# Redesigning an antibody Fv against a Marinobacterium protein

Our target is a DUF6455 domain-containing protein from Marinobacterium.

Target sequence: MGIIRHIDDRLELMGLMLEATGADLARLSGQTLETEFRSAAYRCLGCRREAECERWLSQEHHEDPAPDFCPNSELMNRTRMT

Starting Fv, numbered sequentially along each chain: VH: EVQLQQSGPVLVKPGASVKISCKASGYTSTSYAMHWVRQSNGKSLEWIGRIYPRYGRTSYKHNFKDKASLTVDKSSSTAYMELHSLTSEDSAVYYCARVLFYYWGQGTTLTVSS VL: QAVVTQESALTTSPGETVTLTCRSSTGTHYVWSISNWVQEKPDHLFTGLIAGMDIRFPGVPARFSGSLIGDKAALTITGAQTEDEAIYFCALYRMKEWVFGGGTKLTVL

The two are predicted to dock like this:
């Protein structure tokens, strides 16, 4: 149960970050999308910066660049719509 | 373990609003997102939205953003969904779900009839 | 406006392997990045089976596995049992929204 709770929490944080940065993973093609999403999810599951992530997300963001502390910042900035 | 207990069935007339409750119990924290889903006439499921109790942030499917309002009362571990301007097309069984749709409430039947 | 398509019904026998599929039809051939599988048994008894494509929830038998086959999310039941007779929904996540498929009625005879 603890691992599933951890997965649930981290996937929701990842979704919020994608929204806040304007990243769109659908811009990645087929098998690249699966590989990149799976890698992003594992990076988020292992991330020790949850408190910083929550603080950043508590601020108002309108498709802002992903913050440097995020282990997925490169992926998000690469796939931003704007 | 984790249980989601929803409020009972509701029969209302078109134009009304209703508020459906979902009380979470068990030893797991209230930090999980609560999702709301409906099933119309035994057909496919429609995701309505989610609320994150820690932040009070809500996300709605675009066609439900003017139909539903999601809230939580953290002290009672109860989530609420208010549905507005009801029509007969809103008649459905409404569910709360938690932990990536692992746990589900028993459903609340809403009937909108003239 | 994403549409998620599943087989409407499948029939199998105890001991057989059956695969249920779930496809998004948004006009581009891409794979949804998160897929979840949910089981509905009689009297509206819903429970999650698979999260994040291939992670089983606690208590889900090992005969259930999630995967990707081409552009489809897939749920495979290896050695189906009579208690697996149920309706199976997939849910795909895109751009902060979840989209459910129409459900597959699995019959085990």
């Amino acid at each position: 149960m603890g691992i599933i709770r951890h997965i649930d929490d981290r996937l929701e944080l990842m979704g919020l970050m994608l929204e806040a940065t304007g990243a769109d993973l659908a811009r990645l093609s087929g098998q690249t999308l699966e590989t990149e999403f799976r890698s992003a999810a594992y990076r988020c599951l292992g991330c020790r910066r949850e408190a910083e992530c929550e603080r950043w997300l508590s601020q108002e963001h309108h498709e802002d660049p992903a913050p440097d502390f995020c282990p997925n910042s490169e992926l998000m900035n690469r796939t931003r719509m704007t | 373990e984790v249980q989601l207990q929803q409020s009972g069935p509701v029969l209302v007339k078109p134009g009304a609003s209703v508020k459906i409750s979902c009380k979470a119990s068990g030893y797991t924290s209230t930090s999980y997102a609560m999702h709301w889903v409906r099933q119309s006439n035994g057909k496919s499921l429609e995701w309505i939205g989610r609320i994150y109790p820690r932040y009070g942030r809500t996300s709605y499917k675009h066609n439900f953003k003017d139909k539903a309002s999601l809230t939580v009362d953290k002290s009672s571990s109860t989530a609420y969904m208010e549905l507005h301007s009801l029509t007969s097309e809103d008649s459905a069984v409404y569910y709360c779900a938690r932990v990536l749709f692992y746990y589900w409430g028993q459903g609340t039947t809403l009937t909108v009839s003239s | 406006q994403a549409v998620v398509t599943q087989e409407s019904a499948l029939t199998t026998s105890p001991g057989e392997t059956v695969t249920l599929t779930c496809r998004s039809s948004t006009g581009t051939h891409y794979v949804w990045s998160i897929s979840n599988w949910v089981q509905e048994k009689p009297d509206h008894l819903f429970t999650g089976l698979i999260a994040g494509m291939d992670i089983r929830f606690p208590g889900v038998p090992a005969r259930f596995s999630g995967s990707l086959i081409g552009d489809k999310a897939a749920l495979t039941i290896t050695g189906a049992q009579t208690e697996d007779e149920a309706i199976y929904f997939c849910a795909l996540y895109r751009m902060k929204e979840w989209v459910f498929g129409g459900g597959t009625k699995l019959t085990v005879l």

Nobody has measured binding here; every structure and outcome is a computed prediction.

## 1. Heavy-chain A33H/L100H, light-chain S33W

We begin with heavy-chain A33 against target E12, and light-chain S33 against target F37. Heavy-chain L100 touches target D8 and L11, its backbone hydrogen-bonding to D8.

Note that these replacements are expected to weaken the complex. No reliable pose emerges, so crowding by the new rings is only a guess. We keep the starting design.

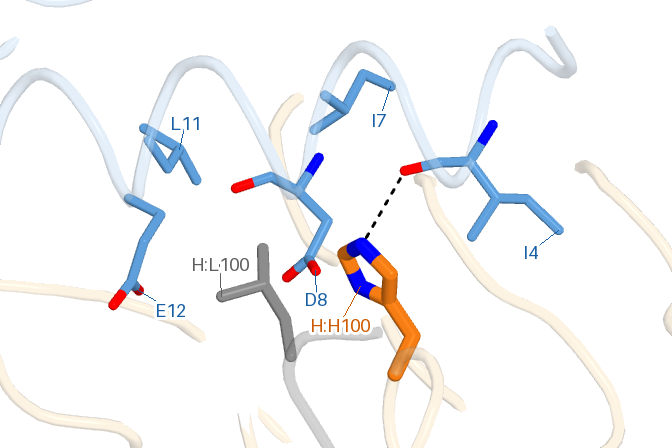
Heavy-chain L100H, with the old side chain gray, the new one orange, and target D8, L11 and E12 blue. Throughout, dashed lines are the polar contacts of just the one model drawn; the text counts only contacts that most of the models share.

## 2. Heavy-chain Y103W, light-chain K96R

Heavy-chain Y103 rests on target M1, while light-chain K96 forms a salt bridge with target E19.

With these replacements present, predicted binding appears essentially unaffected. Tryptophan still meets M1 and arginine still pairs with E19, suggesting equivalent chemistry. Neither is kept.

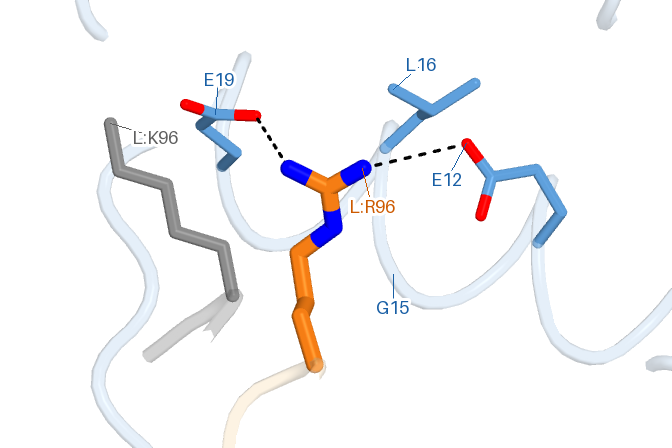
Light-chain K96R, with target G15 and E19.

## 3. Heavy-chain S29Q, light-chain P58D/K96R

Heavy-chain S29 has no stable partner. Light-chain P58 touches target M1 and I4, and light-chain K96 pairs with target E19.

Computationally, this variant binds comparably to the starting design, which stays. The pose shifts and aspartate loses proline's contacts, but arginine keeps the salt bridge. New packing on target I3, I4 and L11 may compensate.

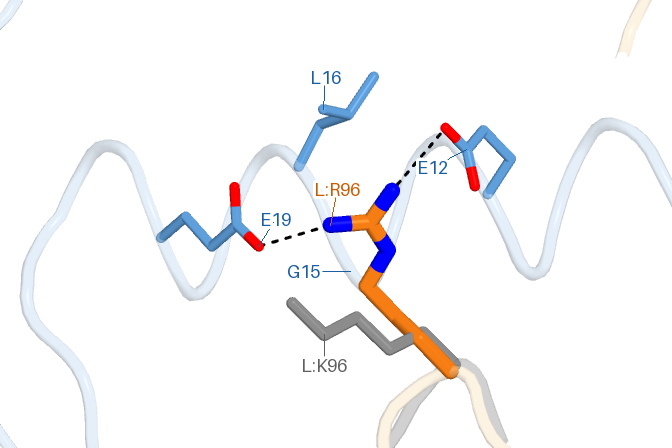
Light-chain K96R with target G15 and E19, the old binder overlaid on the new pose.

## 4. Heavy-chain L100K, light-chain S33K

Now lysines replace the leucine on target D8 and L11 and the serine on target F37.

This form is predicted to grip less tightly, and we drop it. Its pose is too uncertain to read, though charges may sit poorly beside hydrophobic L11 and F37.

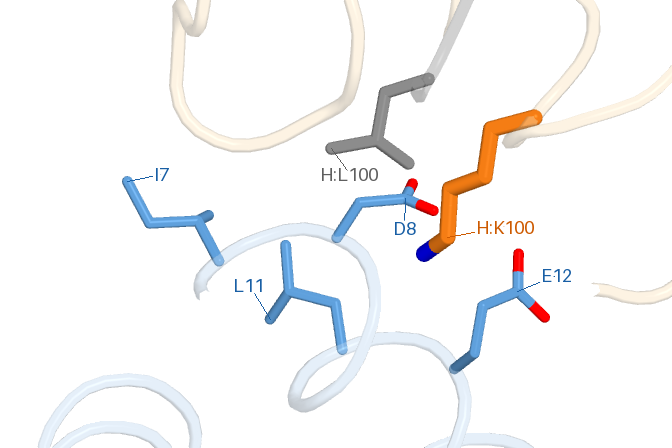
Heavy-chain L100K, with target D8 and L11.

## 5. Heavy-chain Y55F, light-chain Y30V/M95P

Heavy-chain Y55 lies against target E54. Light-chain Y30 grazes target L33, and light-chain M95 meets target D24.

The computed verdict is improved binding, making this the best design so far. In a shifted pose, phenylalanine adds target L13, L16 and L57, proline sits on target L25 and F37, and valine stays peripheral. Light-chain W32 and S33 gain hydrogen bonds to target E34. Better hydrophobic matching plausibly helps, but we cannot credit any single replacement.

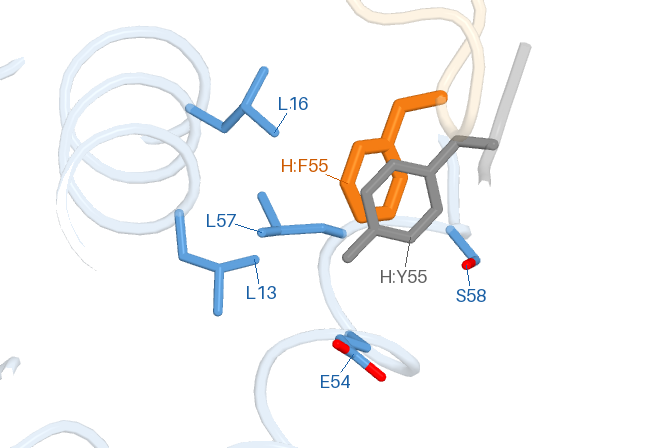
Heavy-chain Y55F, with target L13, L16, E54 and L57.

## 6. Light-chain W32I/K96Y

Light-chain W32 bonds to target E34 through its backbone. Light-chain K96 now touches target L18 and hydrogen-bonds to the backbone of target A23.

Bearing these replacements, the binder is predicted to bind more strongly, and both carry forward. Isoleucine preserves the backbone bond, tyrosine covers target G15 and E19, and heavy-chain Y52 switches its hydrogen bond from target E12 to D9. Glycine's missing side chain may leave room for a ring against the helix.

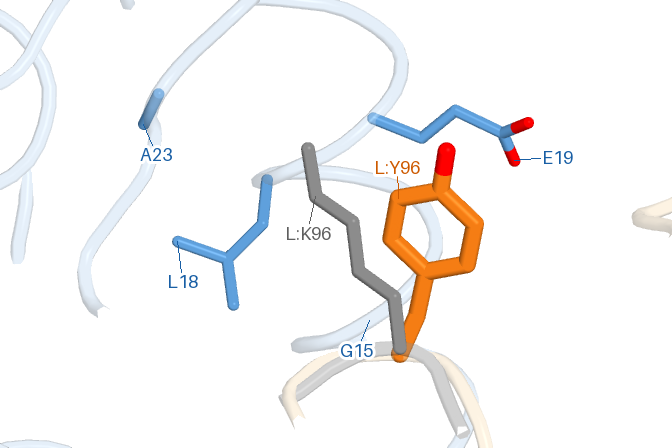
Light-chain K96Y, with target G15, L18, E19 and A23.

## 7. Heavy-chain F55W/S59A

Heavy-chain F55 nestles among target L13, L16, E54, L57 and S58. Heavy-chain S59 hydrogen-bonds to target E19.

This pair is expected to weaken the complex, so variant 6 stands. Tryptophan misses L57 and S58, alanine cannot bond to E19, and heavy-chain H35 loses its bond to target E12. Either added bulk or the missing hydroxyl could be responsible.

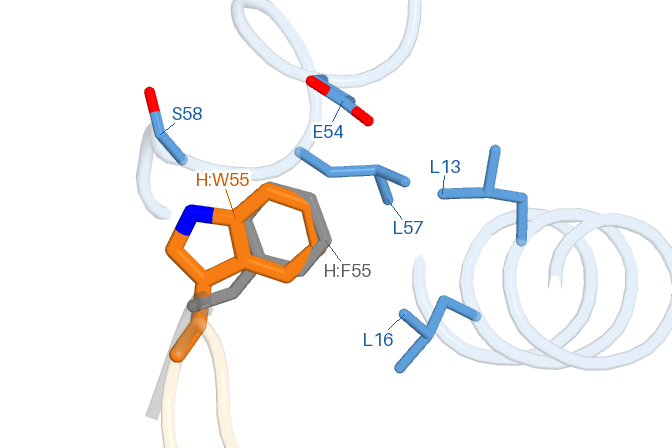
Heavy-chain F55W, with target L13, L16, L57 and S58.

## 8. Heavy-chain A33P/F55L/V99L

Heavy-chain A33 touches target E12, heavy-chain F55 occupies that leucine-rich patch, and heavy-chain V99 skims the target's N-terminal end.

In their presence, modelled binding appears about the same, and the replacements are not kept. Heavy-chain L55 retains only target E54 and L57, but proline adds target D8, and heavy-chain L99 settles against target M1, I4, R5 and D8. Gains and losses may cancel.

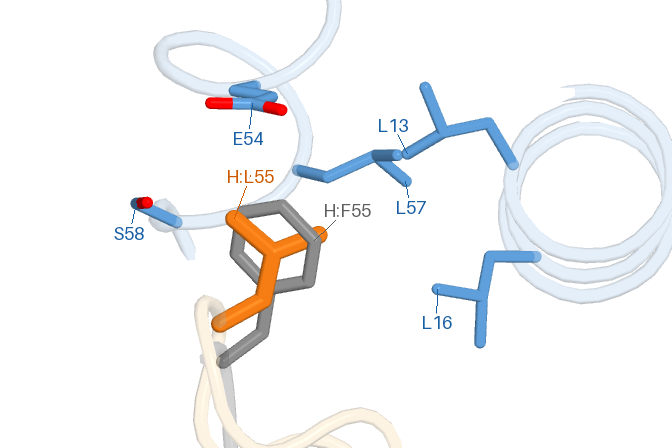
Heavy-chain F55L, with target L13, L16, E54 and L57.

## 9. Heavy-chain Y52K/F55Y, light-chain R56Q

Heavy-chain Y52 bonds to target D9 and covers target E12, L13 and L16, sharing those leucines with heavy-chain F55. Light-chain R56 brushes target I4.

Computationally, this variant compares unfavorably with the best design so far. The pose moves; lysine forms a salt bridge with D9, while the new tyrosine and glutamine find no lasting partners. An added charge pair apparently cannot make up for the lost packing.

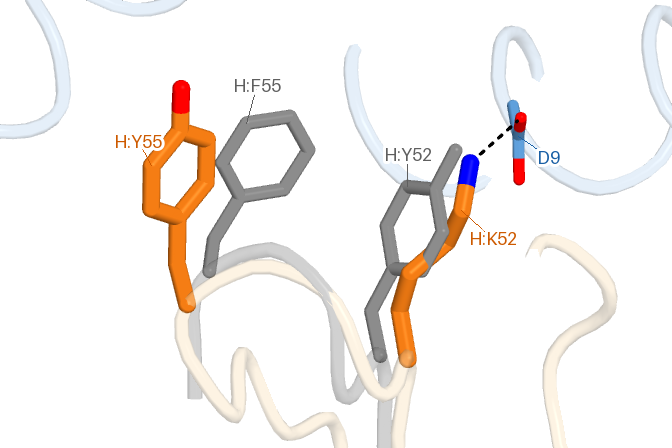
Heavy-chain Y52K/F55Y with target D9, the old binder overlaid on the new pose.

## 10. Heavy-chain Y32F/A33Y/Y103S

Heavy-chain Y32 grazes target R5 and D8, while heavy-chain A33 and Y103 meet target E12 and M1, respectively.

This form is predicted to hold the target less tightly. Phenylalanine stays marginal and serine loses M1. The new tyrosine reaches target L16, but heavy-chain Y52 and F55 both leave target L13, so it may be displacing its neighbors.

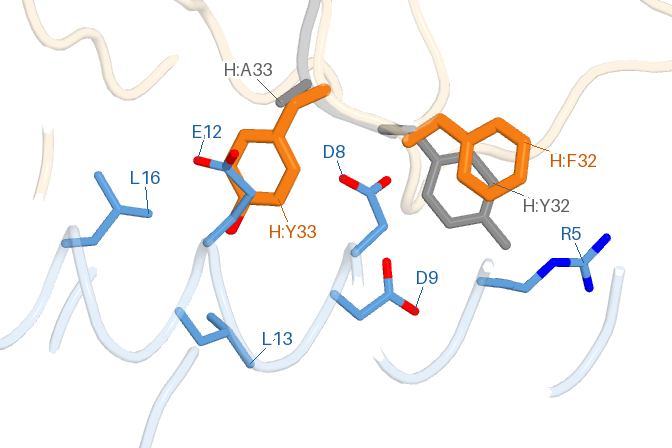
Heavy-chain Y32F/A33Y, with target D9, E12, L13 and L16.

## 11. Heavy-chain F55W, light-chain R56L

Still working from variant 6, we replace the phenylalanine on the leucine patch and the arginine near target I4.

The predicted verdict is reduced binding. The new leucine hardly engages I4. As in variant 7, tryptophan misses target L57 and S58, and heavy-chain Y52 leaves target L13, which suggests the larger ring fits poorly.

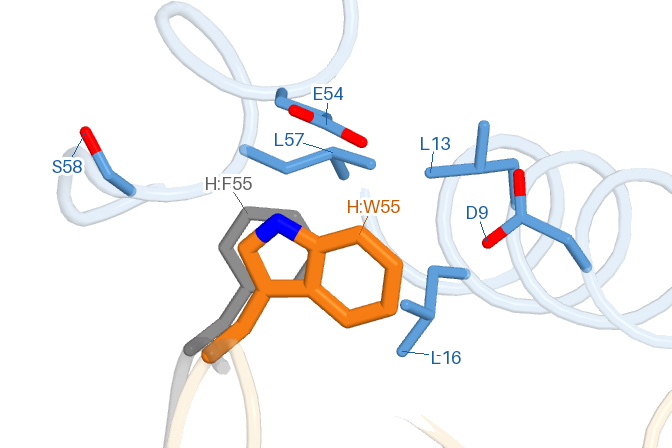
Heavy-chain F55W, with target D9, L13, L16 and L57.

## 12. Heavy-chain T28F, light-chain S33P

Heavy-chain T28 has no regular partner. Light-chain S33 hydrogen-bonds to target E34 through both backbone and side chain.

Bearing this pair, the binder is expected to bind less strongly. Phenylalanine finds no contact. Proline touches target F37 and R38 but has neither an amide hydrogen nor a hydroxyl to offer E34, and light-chain I32 loses its bond too. Those losses are the likely cost.

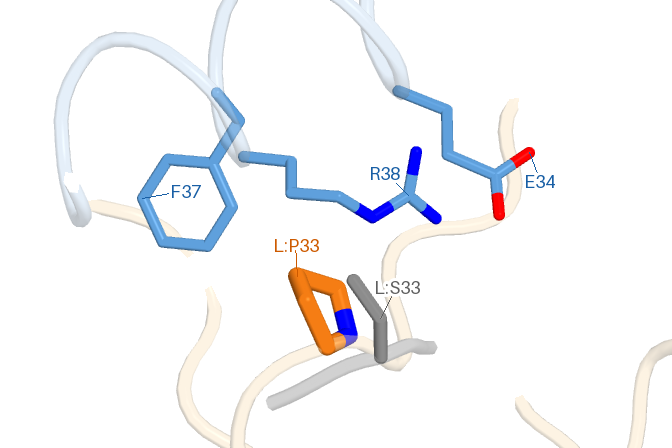
Light-chain S33P, with target E34, F37 and R38.

## 13. Light-chain T28I/I32H

Light-chain T28 lightly brushes target L28, G30 and L33, while the light-chain I32 backbone bonds to target E34.

Note that this change is expected to loosen the complex. Histidine rests on target L33, which the new isoleucine only skims, and light-chain positions 32 and 33 both release E34. The loop may have moved out of bonding position.

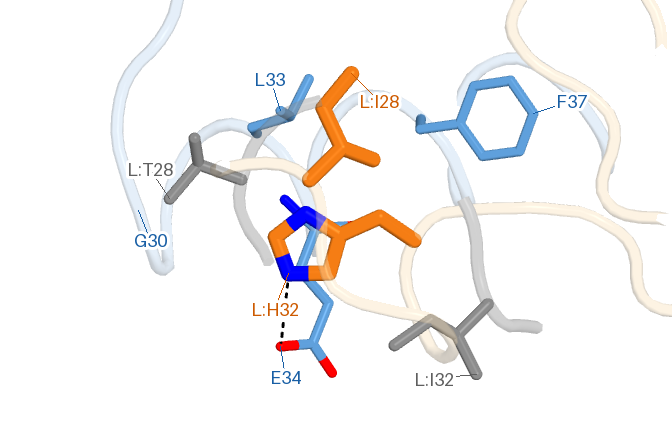
Light-chain T28I/I32H with target L33, E34 and F37, the old binder overlaid on the new pose.

## 14. Heavy-chain S59Y, light-chain S33K

Each serine hydrogen-bonds to a target glutamate: heavy-chain S59 to E19, and light-chain S33 to E34.

With both replaced, predicted binding appears diminished. Tyrosine loses E19. Lysine keeps only the backbone bond to E34 and lies against target R38, so charge repulsion probably adds to the cost of the lost bonds.

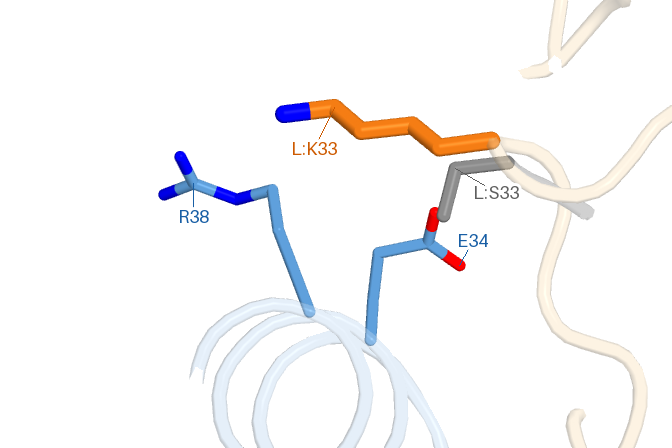
Light-chain S33K, with target E34 and R38.

## 15. Heavy-chain F55L, light-chain H29S

Variant 6 remains our base, with heavy-chain F55 on the leucine patch and light-chain H29 just reaching target A26 and L33.

Computationally, this variant binds better than the best design so far and takes its place. Serine fits against A26, leucine keeps target E54 and L57, and light-chain Y96 adds target L18. F55L also appears in the neutral variant 8, so the small serine may be helping, but neither replacement is tested alone.

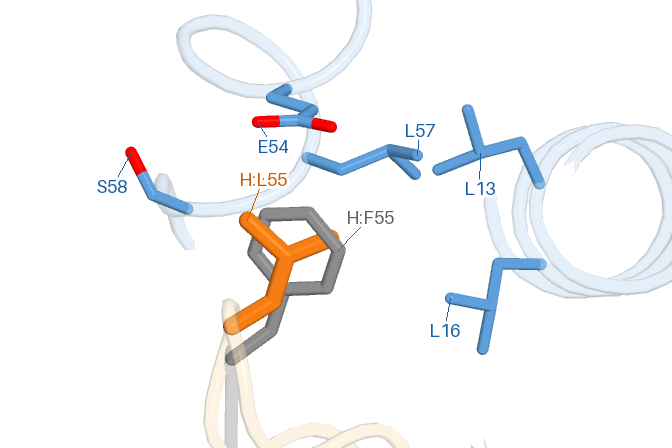
Heavy-chain F55L, with target L13, L16, E54 and L57.

## 16. Light-chain S33L/F57R

Light-chain S33 holds target E34, and light-chain F57 lies on target I4.

This form is predicted to grip far less tightly, and we discard it. The pose shifts, leucine trades the E34 bonds for contact with target Y42, and arginine loses I4. Removing a polar and a hydrophobic anchor together may explain the large drop.

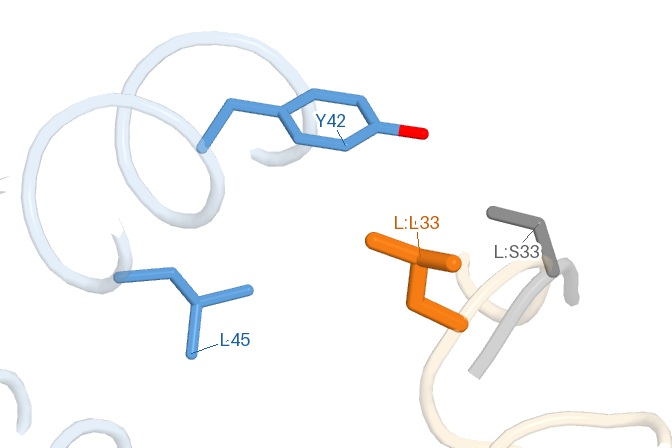
Light-chain S33L with target Y42 and L45, the old binder overlaid on the new pose.

## What this target wants

The overall best is variant 15, carrying heavy-chain Y55L and light-chain H29S/Y30V/W32I/M95P/K96Y. It is predicted to bind far better than the start, with moderate confidence in its interface.

Final sequence: VH: EVQLQQSGPVLVKPGASVKISCKASGYTSTSYAMHWVRQSNGKSLEWIGRIYPRLGRTSYKHNFKDKASLTVDKSSSTAYMELHSLTSEDSAVYYCARVLFYYWGQGTTLTVSS VL: QAVVTQESALTTSPGETVTLTCRSSTGTSVVISISNWVQEKPDHLFTGLIAGMDIRFPGVPARFSGSLIGDKAALTITGAQTEDEAIYFCALYRPYEWVFGGGTKLTVL

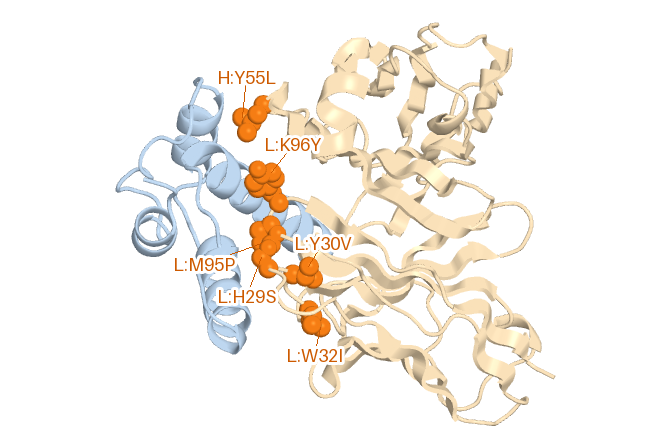
The final complex, with the target pale blue, the binder pale orange and side chains that differ from the start as orange spheres.

Because replacements always come in groups, our lessons are inferences. The predictions favor polar partners for the target's acids: heavy-chain H35 and R50 for E12, heavy-chain R54 for D9 and E54, heavy-chain S59 for E19, and the heavy-chain L100 backbone for D8. Target E34 suits light-chain S33 and the preceding backbone; every variant replacing that serine fares worse.

They also favor nonpolar packing. That means aromatic heavy-chain Y52 on target L13 and L16, with leucine or phenylalanine at heavy-chain 55 reaching target L57. It also means light-chain P95 on target L25 and F37, light-chain Y96 over target G15, and light-chain F57 on target I4. A small residue at light-chain 29 may suit target A26.

The predictions argue against tryptophan or tyrosine at heavy-chain 55, aromatic rings at heavy-chain 33, histidine or lysine at heavy-chain 100, positive charge beside target R38, and changes that break the hydrogen bonds to target E34.